# Reading a minibinder interface on a sedge pectinesterase inhibitor domain

A phenylalanine lies toward one end of a largely helical site, a conspicuous aromatic ring on a surface rich in aspartates and threonines. The site belongs to a pectinesterase inhibitor domain-containing protein from Cyperoideae. The binder was a 69-residue minibinder that met it with two helices.

Target sequence, possibly one domain of the protein: MCAKTTYTRVCVFSLSPYKITITNSTINLARAAVSVSLDAARSASSLVTRLSSNGVLTPSETFAVRDCVPTMGDSVMVLQKSLDTMVTLKESKLAGNWMEMDNIKTWVSAAMTDENTCMSGFTGGEIAAKRLKRKVMDAMQRTSNALALLALIGPGST

Starting binder: NEVLEERIKSLIERIKRYYERFIKLLERYLKNIGKASPEDLKKEIEDIESALRKIKRYAVRLEEVKKNQ

Nobody measured binding here; every structure and outcome was computed. Each mutant was built on the running best, initially the starting binder, and compared with it.

## Mutant 1: Leu11Tyr

Leu11, in the binder's first helix, rested against target Phe63. For the Leu11Tyr variant, predicted binding improved, making it the running best. The tyrosine packed against and hydrogen-bonded to target Asp67, while binder Asn32 and Glu44 picked up target Met99. A hydroxyl able to donate to the carboxylate probably suited this spot better than plain hydrocarbon.

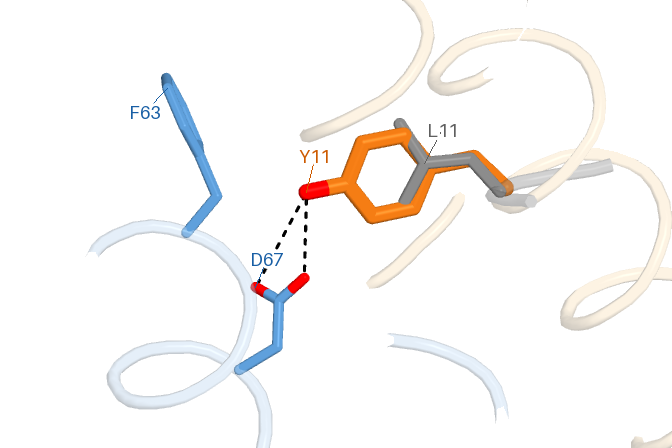
Leu11Tyr beside target Phe63 and Asp67, with the old side chain gray, the new one orange and target residues blue. Here and below, any dashes link polar atoms that lie close in one sampled model; the text goes by what most predictions agree on, which may be fewer bonds.

## Mutant 2: Leu25Phe

Leu25, further along the first helix, only grazed target Thr106. Versus the running best, Leu25Phe was predicted to bind about equally well, and it was not kept. The ring packed on Thr106, but binder Arg21 traded its hydrogen bond there for bonds to target Ser109 and Thr113. The extra bulk apparently fitted without adding much.

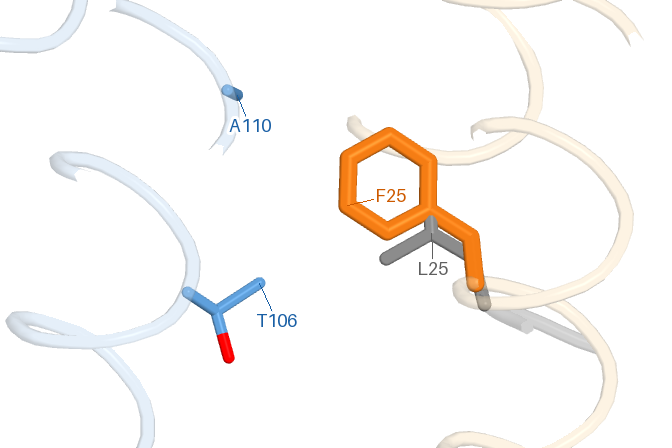
Leu25Phe near target Thr106 and Ala110.

## Mutant 3: Arg28Gly and Arg57Glu

First-helix Arg28 made a salt bridge to target Asp102 and a hydrogen bond to Asn103. Second-helix Arg57 lay against target Pro70 and paired with Asp74. The computed outcome for engagement of the target was a large loss. No reliable placement of the binder emerged, plausibly because both salt bridges were gone and glutamate would repel Asp74.

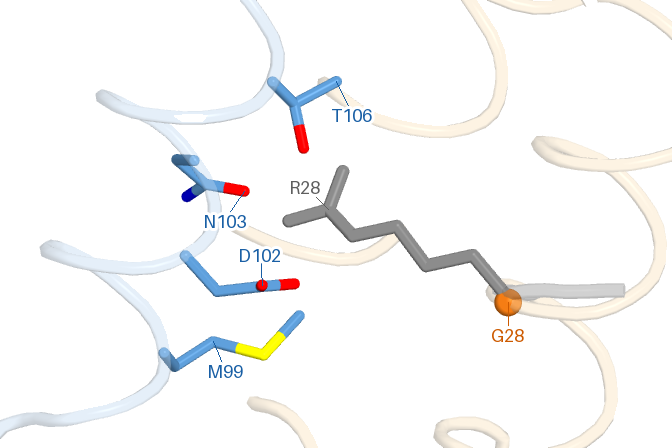
Arg28Gly with target Met99, Asp102, Asn103 and Thr106.

## Mutant 4: Arg28Tyr and Arg57Ala

These edits replaced the same arginines, partners of target Asp102 and Asp74. According to the structural model, they greatly decreased binding. Again the binder's position was uncertain. No negative charge had been added, so losing the arginines may have been enough.

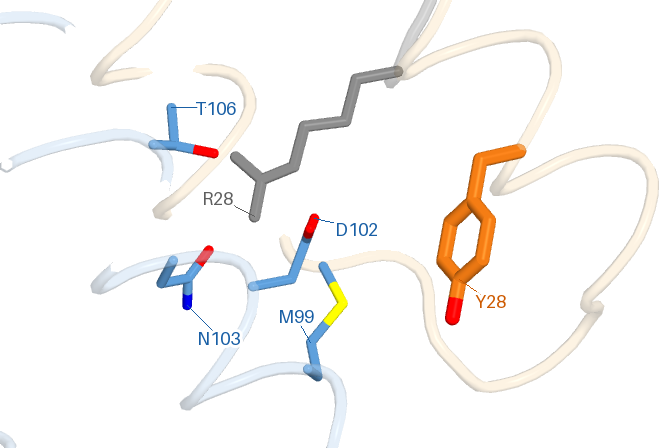
Arg28Tyr with target Met99, Asp102, Asn103 and Thr106.

## Mutant 5: Ala36Leu

Ala36, in the loop between the binder's helices, brushed target Met99. The Ala36Leu variant was expected to bind far less tightly than the running best. Leucine packed on Met99 and binder Asp47 settled against target Trp107, while binder Glu44 left Met99. These contacts do not explain so large a drop; perhaps the loop needed a small residue.

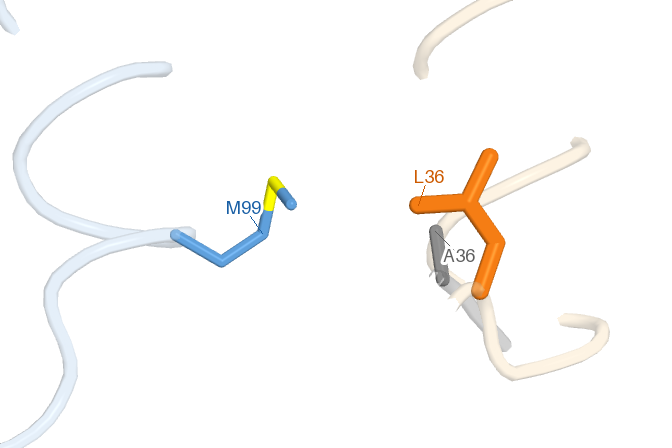
Ala36Leu beside target Met99.

## Mutant 6: Tyr11Ile

Binder Tyr11 was hydrogen-bonded to target Asp67. With Tyr11Ile in place, predicted binding was compromised. Isoleucine turned to target Phe63, as the original leucine had, and binder Arg61 and Val65 also packed there. Both aliphatic residues thus trailed tyrosine, suggesting that reaching Asp67 mattered more than covering Phe63 from this position.

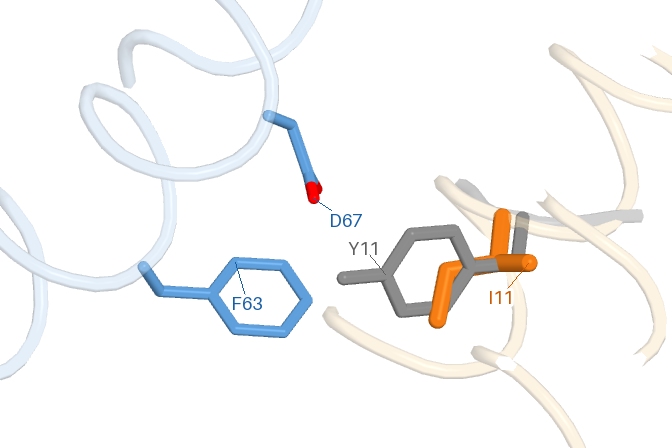
Tyr11Ile beside target Phe63 and Asp67.

## Mutant 7: Leu25Ile and Arg61Ala

Binder Leu25 skimmed target Thr106, and Arg61, late in the second helix, formed a salt bridge with target Asp67. For this variant, modelled binding deteriorated sharply. Neither new residue held a lasting contact, and binder Tyr58 lost target Thr117. The missing salt bridge was a plausible cause, although isoleucine's branching near the backbone could also have disturbed the helix.

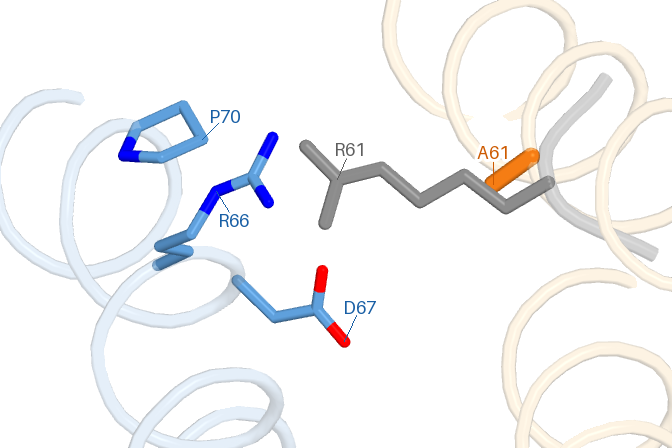
Arg61Ala near target Arg66, Asp67 and Pro70.

## Mutant 8: Arg7Met

Arg7, early in the binder's first helix, lay against target Phe63. Versus the running best, Arg7Met was predicted to bind much worse. The binder adopted a different pose, with methionine only faintly touching target Trp107 and Ala110. Arginine's charged tip, which can stack on aromatic rings, may have helped locate this end of the helix.

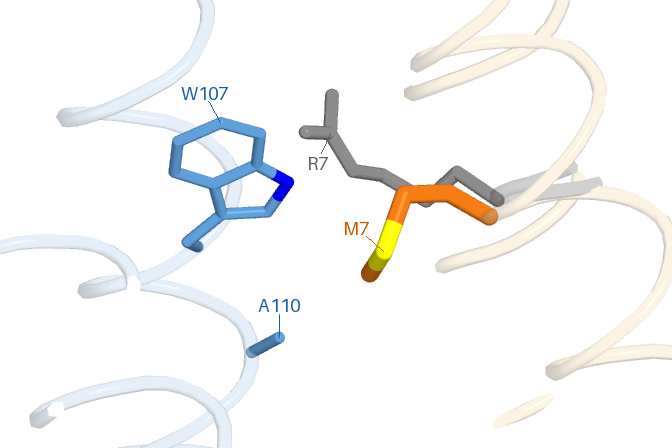
Arg7Met with target Trp107 and Ala110.

## Mutant 9: Ser10Arg and Tyr58Phe

First-helix Ser10 grazed target Ser120, while second-helix Tyr58 hydrogen-bonded to target Thr71 and packed on Thr117. The computed outcome was an improvement, and this mutant became the running best. Arg10 only brushed target Ser120 and Thr123, Phe58 packed on target Asp67 and Thr117, and binder Arg14 gained a hydrogen bond to Ser120. The hydroxyl at 58 seemed dispensable, but neither edit could be credited alone.

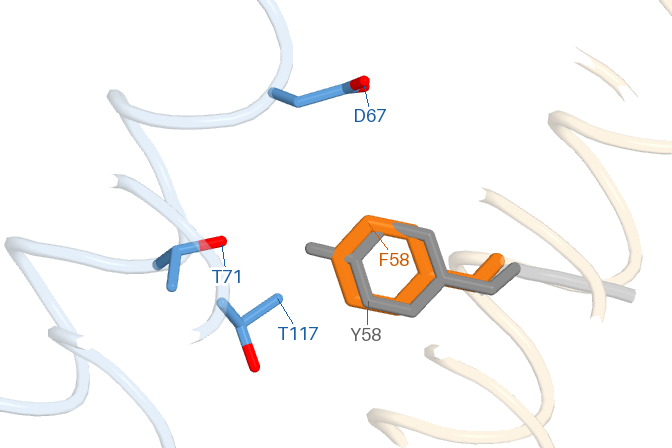
Tyr58Phe among target Asp67, Thr71 and Thr117.

## Mutant 10: Leu25Ile and Asn32Gln

Both first-helix residues made only glancing contacts, Leu25 with target Thr106 and Asn32 with target Trp98 and Met99. According to the structural model, the edits decreased binding severely. Gln32 packed on Met99, binder Glu44 lost it, and Ile25 had no stable partner. The contacts explained little, although a second large loss involving Leu25Ile cast suspicion on that edit.

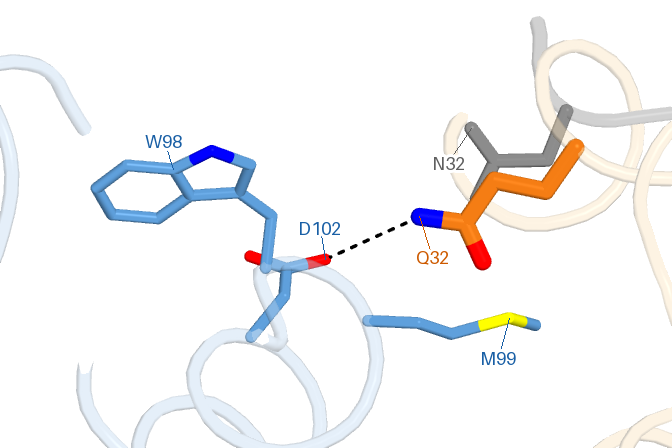
Asn32Gln near target Trp98, Met99 and Asp102.

## Mutant 11: Arg28Phe and Arg57Glu

Binder Arg28 still paired with target Asp102, and Arg57 with target Asp74. This variant was expected to bind far less tightly than the running best. The model could not place it with confidence. Like glycine and tyrosine, phenylalanine offered Asp102 no positive charge, but the accompanying edit at 57 again prevented assigning blame.

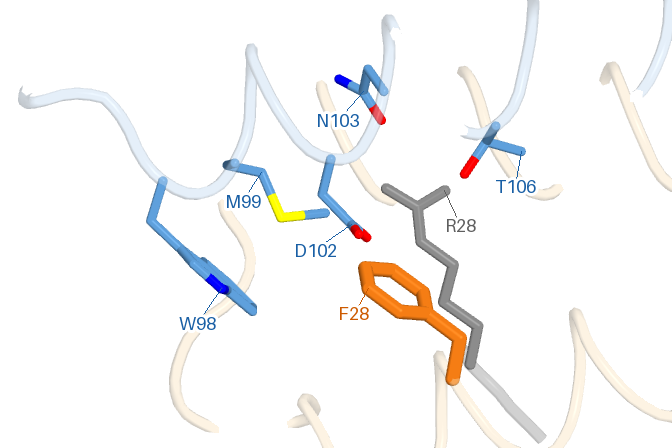
Arg28Phe with target Trp98, Met99, Asp102, Asn103 and Thr106.

## Mutant 12: Arg21Glu and Arg57Lys

Arg21, midway along the first helix, hydrogen-bonded to target Ser109 and the Thr106 backbone and packed on Ala110 and Thr113. Binder Arg57 held target Pro70 and Asp74. With both edits made, predicted binding was badly compromised. Neither replacement kept a steady contact, and binder Lys43 lost its salt bridge to target Glu100. Lysine preserved the charge at 57 but perhaps lacked arginine's reach and forked hydrogen bonding.

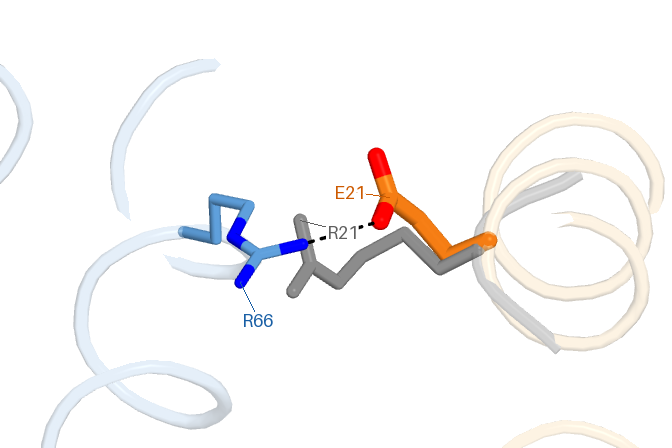
Arg21Glu with target Arg66.

## Mutant 13: Arg14Ala and Arg21Glu

First-helix Arg14 made a salt bridge to target Asp67 and hydrogen bonds to Ser120 and the Thr117 backbone. Binder Arg21 spanned target Thr106 to Thr113. For this variant, predicted binding improved, and it became the running best. Ala14 hardly reached Thr117, while Glu21 packed on target Ala110 and hydrogen-bonded to Thr113. Binder Leu4 met target Phe63, and Arg7 bonded to the backbones of target Ser60 and Gly121.

Removing bulk may have let the helix settle differently. Glutamate at 21 was evidently tolerable here, which pointed toward Arg57Lys as the trouble in the previous mutant.

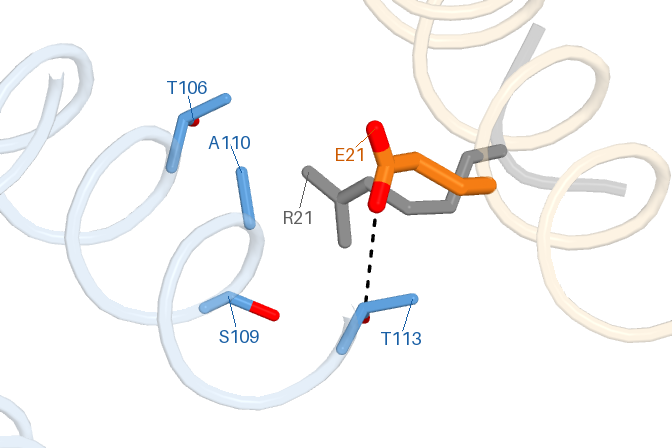
Arg21Glu among target Thr106, Ser109, Ala110 and Thr113.

## Mutant 14: Glu6Thr and Arg61Asp

First-helix Glu6 rested on target Thr123, and binder Arg61 paired with target Asp67 while lying close to Arg66. Versus the running best, the mutant was predicted to bind worse. Thr6 held no contact, and Asp61 sat near the like-charged Asp67. Binder Leu4 lost Phe63 and Arg7 lost its backbone bonds. Repulsion probably contributed, though the edits were not separated.

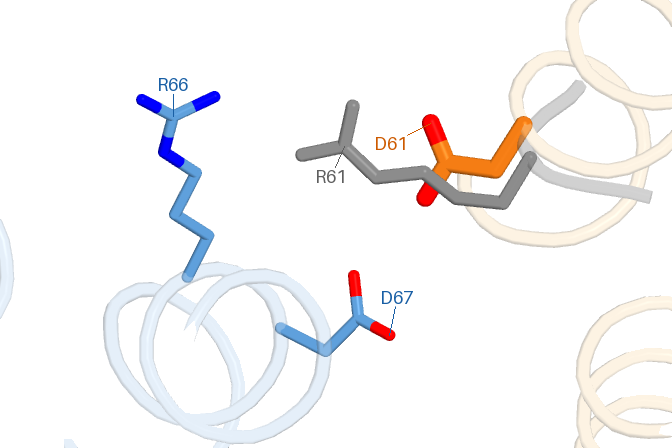
Arg61Asp beside target Arg66 and Asp67.

## Mutant 15: Val3Leu and Arg10Gln

Near the binder's N-terminus, Val3 grazed target Phe63 and Arg10 packed on target Thr123. The computed outcome was essentially no change, so the running best stayed. Leu3 covered target Pro59, Ser60 and Phe63, while Gln10 bonded to the target's Ser120 backbone and packed on Gly121. This edge seemed permissive, unless the two effects cancelled.

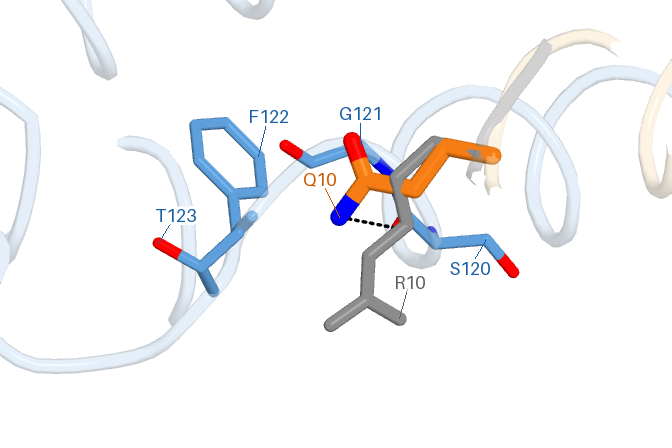
Arg10Gln beside target Ser120, Gly121, Phe122 and Thr123.

## Mutant 16: Arg28Asn and Asp47Trp

Binder Arg28 engaged target Asp102, Asn103 and Thr106. Second-helix Asp47 made a salt bridge to target Lys81 and a hydrogen bond to Trp107. According to the structural model, the edits greatly decreased binding. Asn28 kept only the bond to Asn103, and Trp47 packed on target Val78 and Lys81, with binder Lys43 now near that like charge. The new packing probably could not repay two lost salt bridges.

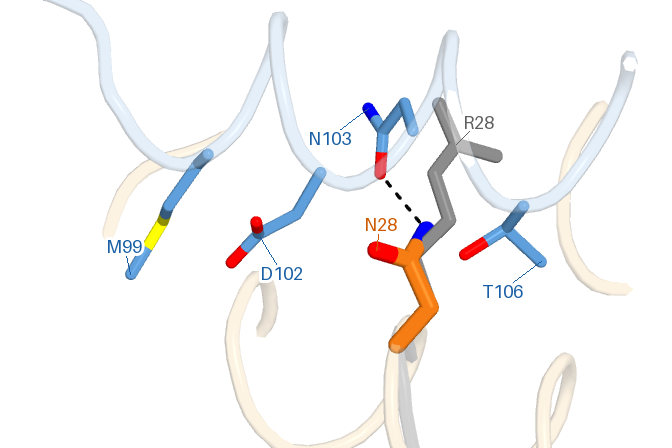
Arg28Asn with target Met99, Asp102, Asn103 and Thr106.

## Mutant 17: Asn32Val and Phe58Ile

Binder Asn32 lay on target Met99, and Phe58 on target Asp67 and Thr117. This variant was expected to bind far less tightly than the running best. Val32 retained Met99, but Ile58 scarcely reached Thr117, and binder Leu4 and Arg7 lost the contacts gained in mutant 13. Losing the broad ring may have loosened the fit, although valine, a poor helix former, could have contributed.

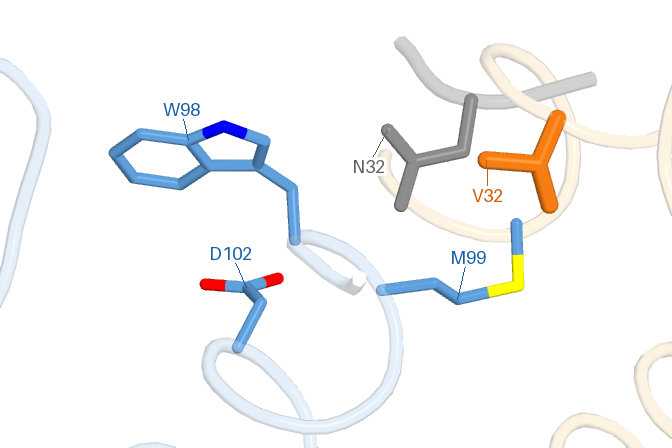
Asn32Val near target Trp98, Met99 and Asp102.

## What this target wants from a binder

The overall best was mutant 13, carrying Ser10Arg, Leu11Tyr, Arg14Ala, Arg21Glu and Tyr58Phe. Its interface was modelled with confidence, and its predicted binding far exceeded that of the start.

Final binder: NEVLEERIKRYIEAIKRYYEEFIKLLERYLKNIGKASPEDLKKEIEDIESALRKIKRFAVRLEEVKKNQ

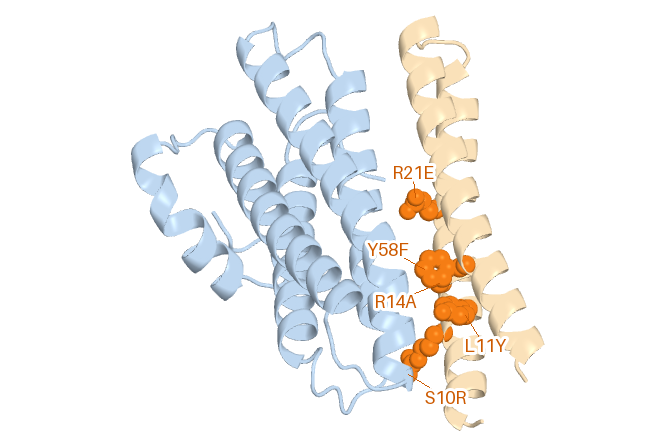
The whole final complex, with the target pale blue, the binder pale orange and side chains that differ from the start as orange spheres.

The predictions favored meeting the target's scattered charges with complementary ones: binder Arg28 at Asp102, Arg57 at Asp74, Arg61 at Asp67 and Asp47 at Lys81. Each was edited only alongside another position, so their individual shares remained uncertain. Binder Tyr18 and Lys54 at target Asp114, and Lys43 at Glu100, also contributed contacts but were never edited.

Single edits gave the clearest preferences: tyrosine at binder position 11 to reach target Asp67, arginine at 7 beside target Phe63, and a small residue at 36. Paired edits suggested an aromatic ring at 58 over target Thr117, and alanine at 14 together with glutamate at 21. Positions 3 and 10 appeared flexible, and 25 accepted leucine or phenylalanine.

The predictions argued against trading the salt bridges for neutral or acidic side chains and against enlarging position 36. Less certainly, they disfavored lysine at 57, isoleucine at 25 or 58, and changes at 32. Added hydrophobic contact alone did not improve predicted binding.